Scientist: The target is a DUF433 domain-containing protein: MTFPRITIDPEVMGGAPCVRQSRVPVATLLAMMAEGMSVTDILTDLPFLDEEDLAEVLNFAADAVRDRAAR

The starting antibody Fv, numbered sequentially along each chain, is: VH: QVQLVQSGAEVKKPGSSVKVSCKASGGYTSGLIFSWVRQAPGQGLEWMGGIISIFGTTNYAQKFQGRVTITADESTSTAYMELSSLRSEDTAVYYCARPPRYLLYLEDPTFDYLTIWGQGTTVTVSS VL: QSALTQPASVSASPGQSITISCTGTSSDVGYNDYVSWYQQHPGKAPKLLIFDVSIRTSGVSHRFSGSKSGNTASLTISGLQAEDEADYYCASTTDSNKLVFGTGTKVTVL

Computed backbone of the complex, before any changes:
Amino acid sequence: MTFPRITIDPEVMGGAPCVRQSRVPVATLLAMMAEGMSVTDILTDLPFLDEEDLAEVLNFAADAVRDRAAR
Amino acid sequence: QVQLVQSGAEVKKPGSSVKVSCKASGGYTSGLIFSWVRQAPGQGLEWMGGIISIFGTTNYAQKFQGRVTITADESTSTAYMELSSLRSEDTAVYYCARPPRYLLYLEDPTFDYLTIWGQGTTVTVSS
Amino acid sequence: QSALTQPASVSASPGQSITISCTGTSSDVGYNDYVSWYQQHPGKAPKLLIFDVSIRTSGVSHRFSGSKSGNTASLTISGLQAEDEADYYCASTTDSNKLVFGTGTKVTVL
């Protein structure tokens, strides 16, 4: 795994990728961005996260989309 | 900076009603969850109920069912709590507070995780 | 819904550790991991310290830790400091999605 800030644990959120030790799914953060929330808005809502966490969420999603297209 | 600003202090007679407002400002203010919590003098915290503003979905503590009405105006990002049939034991500070918005993406969002609190509104009920 | 049971008060000297218990039922503390802890200094609104049993919010010292076993949650404050003197409340979300606070604990630093 090249994403140290992303945790995949079968006992947390049914194995969905989550940010750090939290129960916040990567998909949830992406949905919040898609609704128009800025980085600042998201960090205010989830003050235990930082900008590097959000950058890694985007990179994780980009990698997943790239792998899907290659298969 | 996200803020919750509540309406001013109220002095009420027994049997009347009070309606307290709570306006959210700063940051992302659409689709908020609000909780209402009160604290009588020298007493603990007591959850009254909450609302998911964009859906108008409410949940009330059993103790207040039938006396409390919580509403929201999405266009102004303002929640309201109305408590009817006031008694002297309703004398308290009434807080609005906000769970994080990310909870909306979960199946059953909690009304807890109150990261942002209003300044409180003192309601005094006296004859 | 009955309030969650907490000790009325706890006191210790600076530098000591204390643990505050929060006992509920299988319908609240024992039902899920929606358990939180709040700190309240006199005349101020409560402040969320811990949510999801054990996750500290930003700016909360690592001296604060949370745990849960069965129907009892615990807040531990290590290295007690004068600024920790406050009222502490646990909270839980019930199986009917209602928020319930504990009875509160006054912490005194001797």

Colleague: All structures and binding outcomes here are computed, not measured.

Scientist: The first mutant changes VH proline 100 to arginine in CDR-H3, where proline grazes target Asp45. Is binding up, down, or flat?

Colleague: Far down, by prediction. No reliable pose emerges, so the cause is uncertain; the loop may need proline's rigidity or compactness.

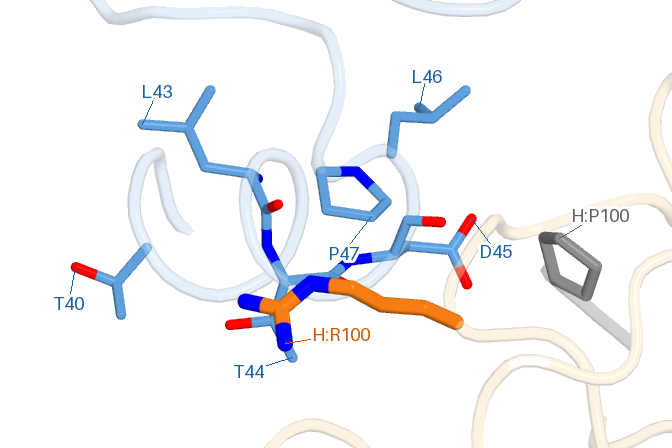
VH proline 100 to arginine, overlaid on the earlier pose near target Asp45, with the old side chain gray, the new orange and target residues blue. Here and below, any dashes link polar atoms that lie close in one sampled model; the text follows the consensus of the predictions, so the two can differ.

Scientist: VL threonine 57, in CDR-L2, has no stable contact. Should I worry about changing it to isoleucine?

Colleague: No, predicted binding improves, and this becomes the template. Isoleucine rests against target Pro47, probably adding hydrophobic contact.

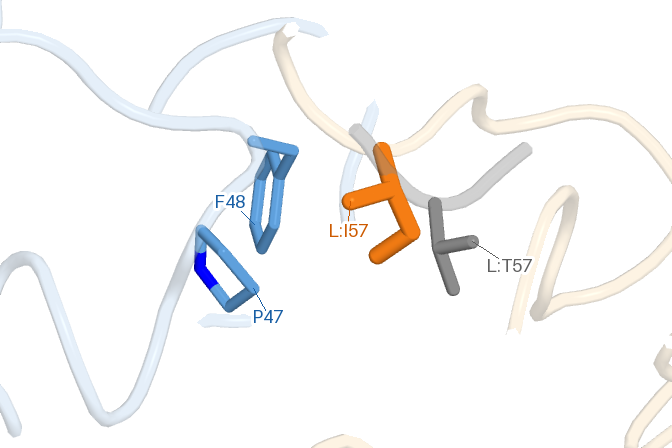
VL threonine 57 to isoleucine, with target Pro47 and Phe48.

Scientist: Next come VH tyrosine 105 to leucine and VL aspartate 52 to glutamate. The CDR-H3 tyrosine touches target Thr28, Ala31 and Met32 and hydrogen-bonds to Glu35; the CDR-L2 aspartate salt-bridges target Arg23. Would you anticipate weaker binding?

Colleague: Yes, weaker binding is expected. Leucine reaches only Thr28, and glutamate touches Arg23 without the bridge. Either loss could matter.

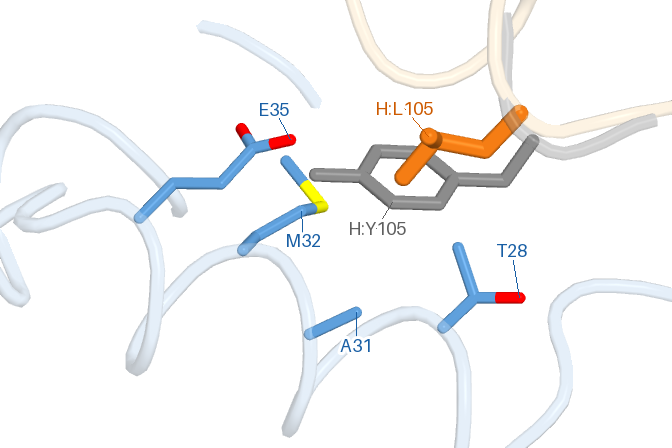
VH tyrosine 105 to leucine, with target Thr28, Ala31, Met32 and Glu35.

Scientist: Predict the affinity shift for VH arginine 98 to tryptophan with VL tyrosine 34 to glutamate. The CDR-H3 arginine brushes target Asp45; the CDR-L1 tyrosine contacts target Arg23.

Colleague: Sharply downward, in the model. Glutamate salt-bridges Arg23 and tryptophan still only brushes Asp45, but VH Arg101 loses its bridge to target Glu35. The bulky ring may disturb CDR-H3, though neither mutation is tested alone.

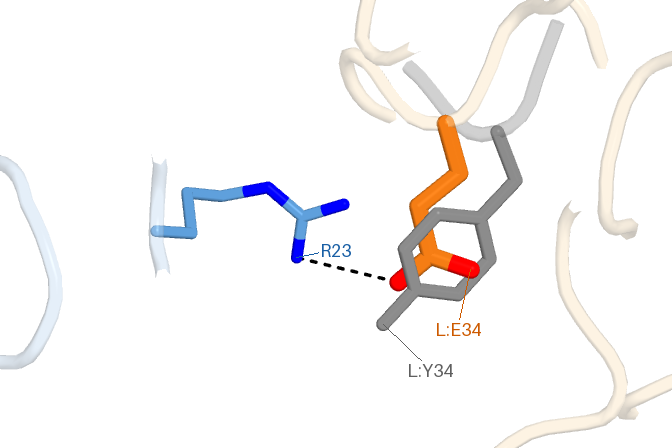
VL tyrosine 34 to glutamate, with target Arg23.

Scientist: Now VH tyrosine 105 to leucine joins VL tyrosine 34 to methionine, replacing rings against the target's Thr28 helix and Arg23. Does this mutant hold more tightly?

Colleague: Seemingly not; its predicted grip loosens greatly. Leucine again keeps only Thr28, and methionine makes no lasting contact. Both sites may prefer a broad aromatic surface.

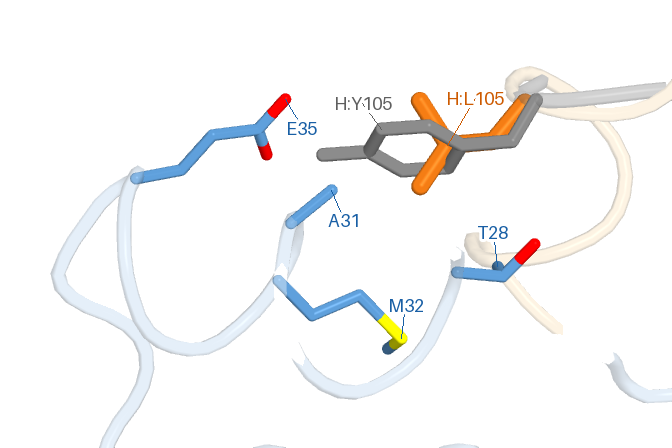
VH tyrosine 105 to leucine, beside target Thr28, Ala31, Met32 and Glu35.

Scientist: VH Tyr102 in CDR-H3 contacts target Val24, Met32 and Leu46, and its backbone hydrogen-bonds to Asp45. How does binding shift, if at all, with tyrosine 102 to asparagine?

Colleague: The prediction shifts steeply downward, with no dependable pose. Small, polar asparagine presumably cannot cover that hydrophobic patch.

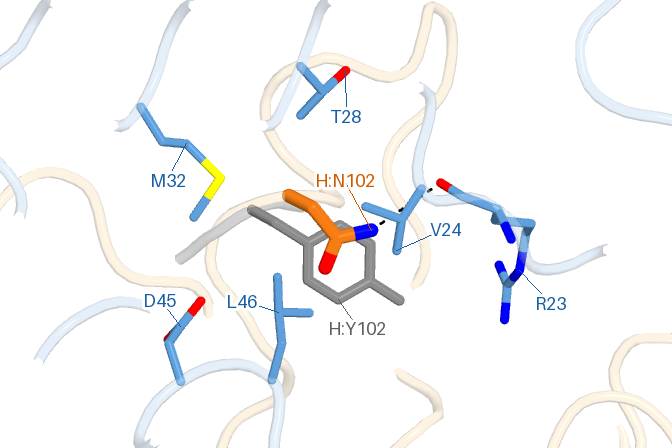
VH tyrosine 102 to asparagine, with target Val24, Met32, Asp45 and Leu46.

Scientist: Take VH proline 100 to lysine with VH tyrosine 102 to serine. In the template they meet target Asp45 and that same patch. Up, down, or flat?

Colleague: Predicted binding is far down. The pose is again uncertain, but losing both rings plausibly costs loop shape and hydrophobic packing.

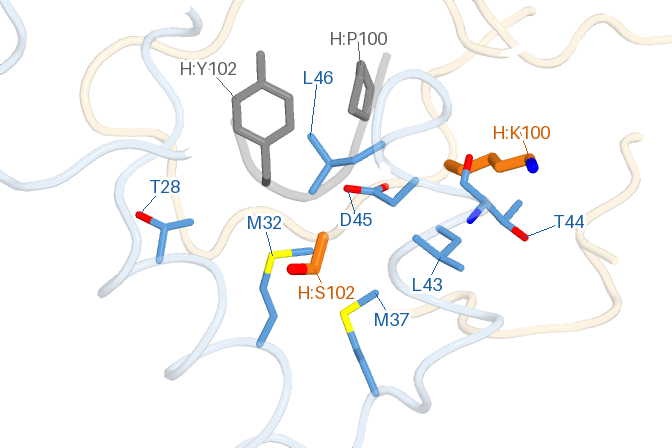
VH proline 100 to lysine and tyrosine 102 to serine, overlaid on the earlier pose near target Met32, Asp45 and Leu46.

Scientist: VL aspartate 52 to glutamate returns with VL serine 58 to leucine, also in CDR-L2. Aspartate bridges target Arg23; serine hydrogen-bonds twice to target Pro47's backbone. Should I worry?

Colleague: No, binding is predicted to improve, and both enter the template. Glutamate touches target Ser22 and Arg23, bonding to the latter's backbone. Leucine keeps the backbone-to-backbone bond and meets target Phe48. The added packing may help, but I can't apportion credit.

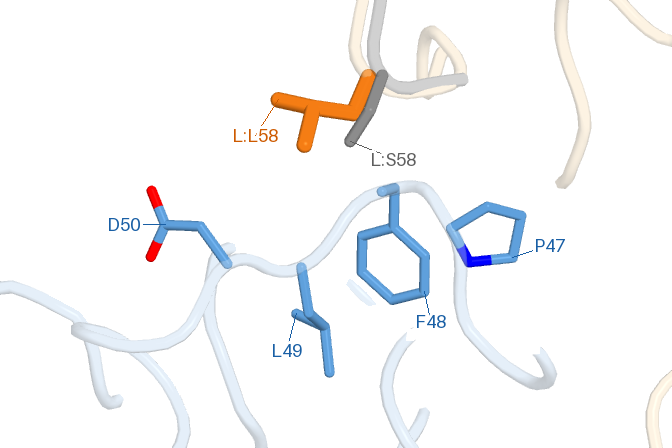
VL serine 58 to leucine, with target Pro47 and Phe48.

Scientist: Consider VH phenylalanine 55 to tyrosine and VL phenylalanine 51 to tryptophan. The first, in CDR-H2, lacks stable contacts; the second, in the framework, touches target Phe48. Would you anticipate weaker binding?

Colleague: No, better binding is expected, and both are kept. Tryptophan spans target Leu46, Pro47 and Phe48, while tyrosine remains unengaged. The larger hydrophobic ring is a plausible explanation, though it isn't tested separately.

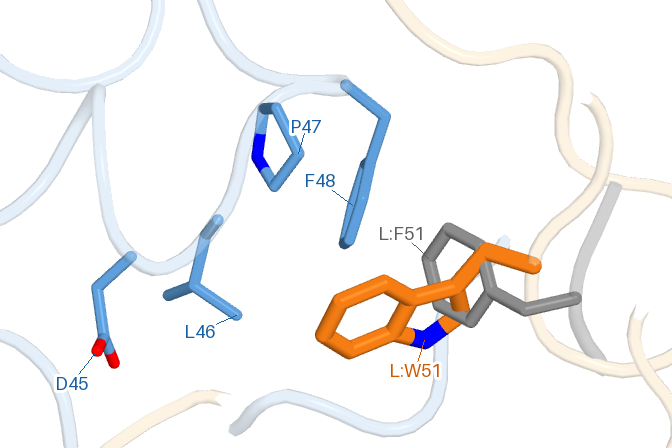
VL phenylalanine 51 to tryptophan, with target Leu46, Pro47 and Phe48.

Scientist: VH Arg101 in CDR-H3 salt-bridges target Glu35, and its backbone bonds to Asp45. Predict the direction for arginine 101 to serine.

Colleague: Downward; modelled affinity drops. The backbone bond survives, but Glu35 loses both the bridge and its hydrogen bond from VH Tyr105. VL Glu52 also loses its bridge to target Arg23. A long, positive side chain apparently suits this acidic spot.

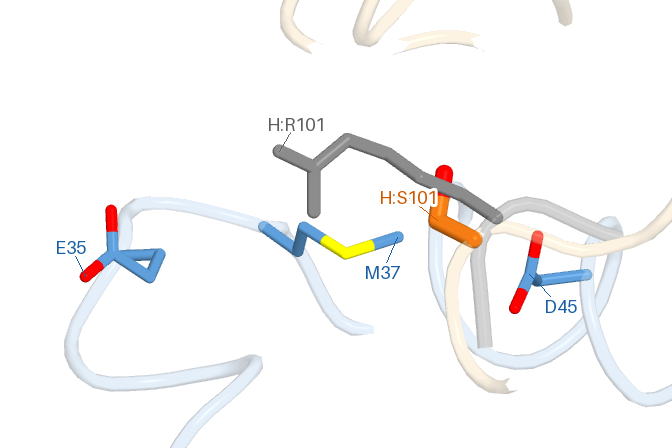
VH arginine 101 to serine, with target Glu35, Met37 and Asp45.

Scientist: In CDR-L2, VL isoleucine 55 to leucine accompanies VL leucine 58 to serine. Ile55 touches target Ser22 and Phe48; Leu58 now touches target Asp50 and bonds to Pro47. Is the hold tighter?

Colleague: Seemingly not; the computed grip loosens. Leu55 keeps the same partners, while serine trades Asp50 for another Pro47 hydrogen bond. These contacts don't clearly explain the decline.

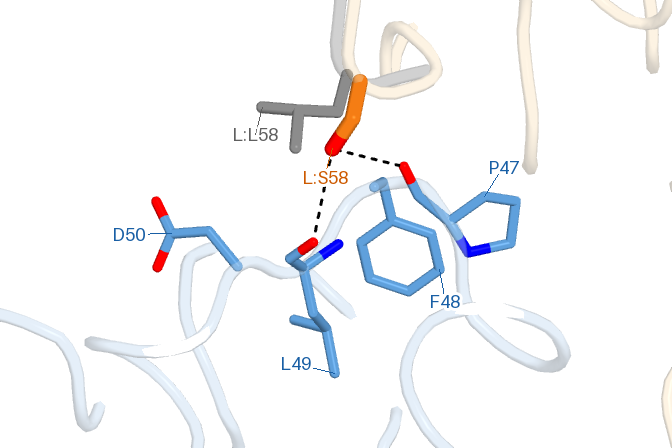
VL leucine 58 to serine, with target Pro47 and Asp50.

Scientist: How does binding shift if that same VL leucine 58 to serine comes with VH tyrosine 28 to tryptophan? This CDR-H1 tyrosine lies against target Gly36, Met37 and Asp41 and hydrogen-bonds to Glu35's backbone.

Colleague: It hardly shifts in the prediction, so the template stays. Tryptophan retains the packing and a backbone bond to Asp41 but loses the Glu35 bond; serine behaves as before. An aromatic ring may suffice, or the mutations may offset each other.

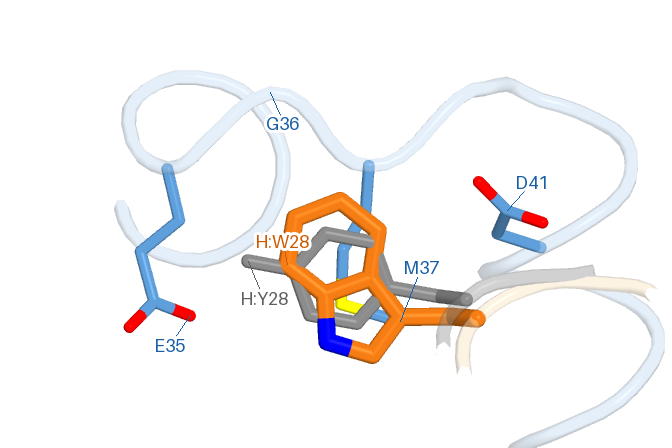
VH tyrosine 28 to tryptophan, with target Glu35, Gly36, Met37 and Asp41.

Scientist: Next are VH threonine 110 to lysine and VH threonine 115 to valine, in CDR-H3. Only Thr115 has a steady partner, target Pro47. Up, down, or flat?

Colleague: Essentially flat, as modelled, and neither is kept. Valine, similar in shape to threonine, still touches Pro47, and lysine finds no partner.

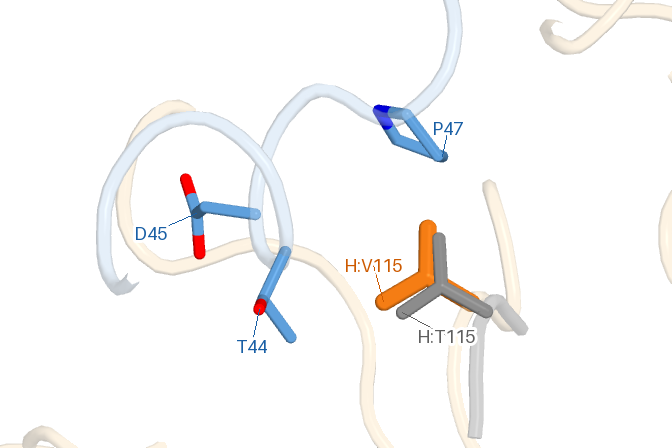
VH threonine 115 to valine, with target Thr44, Asp45 and Pro47.

Scientist: Should I worry about VH tyrosine 28 to glutamate with VH isoleucine 116 to leucine? The tyrosine covers target Gly36, Met37 and Asp41; the CDR-H3 isoleucine skims target Thr44.

Colleague: Yes, binding is predicted to worsen. Neither replacement holds a contact, and VH Arg101 loses its bridge to target Glu35. Glutamate lacks the ring and may be repelled by this acidic surface.

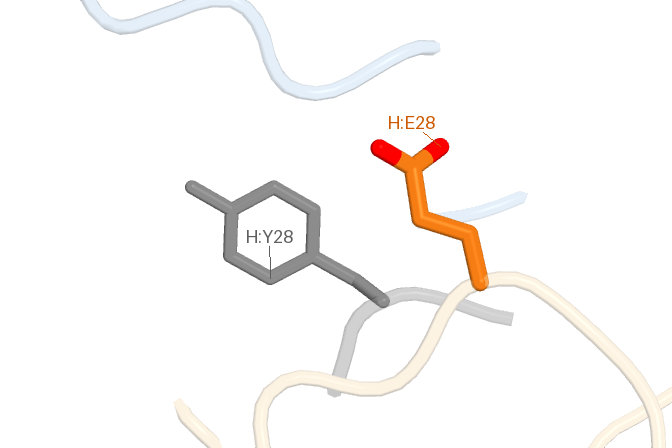
VH tyrosine 28 to glutamate, with the old binder overlaid on the new pose and no target residue near enough to draw.

Scientist: Take VH tyrosine 28 to arginine with VH tyrosine 105 to phenylalanine. These tyrosines sit on target Met37 and Met32 respectively, and both bond to Glu35. Would you anticipate weaker binding?

Colleague: Yes, weaker binding is expected. Arginine touches only target Asp41; phenylalanine keeps the helix packing but cannot hydrogen-bond to Glu35. The missing ring, the missing hydroxyl or both could be responsible.

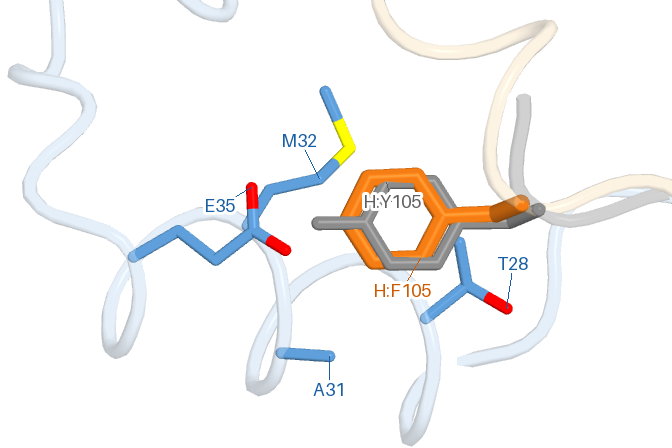
VH tyrosine 105 to phenylalanine, with target Thr28, Ala31, Met32 and Glu35.

Scientist: Which design comes out best?

Colleague: The template carrying VH Tyr55 and VL Trp51, Glu52, Ile57 and Leu58, predicted to bind far better than the start: VH: QVQLVQSGAEVKKPGSSVKVSCKASGGYTSGLIFSWVRQAPGQGLEWMGGIISIYGTTNYAQKFQGRVTITADESTSTAYMELSSLRSEDTAVYYCARPPRYLLYLEDPTFDYLTIWGQGTTVTVSS VL: QSALTQPASVSASPGQSITISCTGTSSDVGYNDYVSWYQQHPGKAPKLLIWEVSIRILGVSHRFSGSKSGNTASLTISGLQAEDEADYYCASTTDSNKLVFGTGTKVTVL

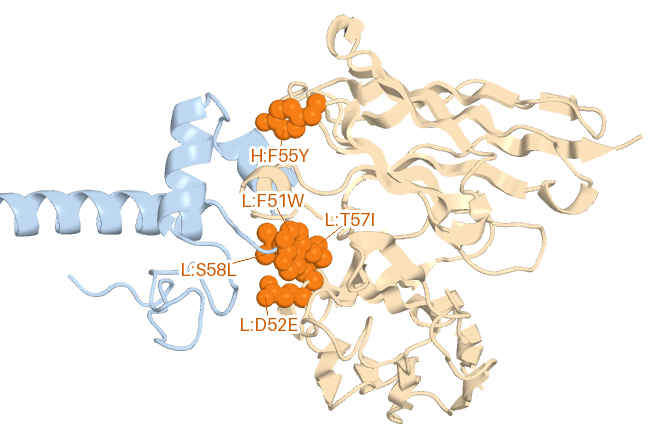
The final complex, with the target pale blue, the binder pale orange and side chains that differ from the start as orange spheres.

Scientist: What does this target want from a binder?

Colleague: The predictions favor aromatic rings at VH 102 for the target's Val24, Met32 and Leu46 patch, at VH 105 for its Thr28 helix, and at VH 28 around its Met37. They also favor keeping VH Pro100, with positive VH Arg101 facing target Glu35 and an acidic VL 52 facing target Arg23. Along the target's Leu46 to Asp50 loop, they favor large hydrophobic side chains at VL 51, 57 and 58, although only Ile57 is tested alone.

They argue against stripping those aromatic rings, putting long basic residues at VH 100, or removing the charge at VH 101. A new salt bridge is no guarantee of better predicted binding when an existing one is lost.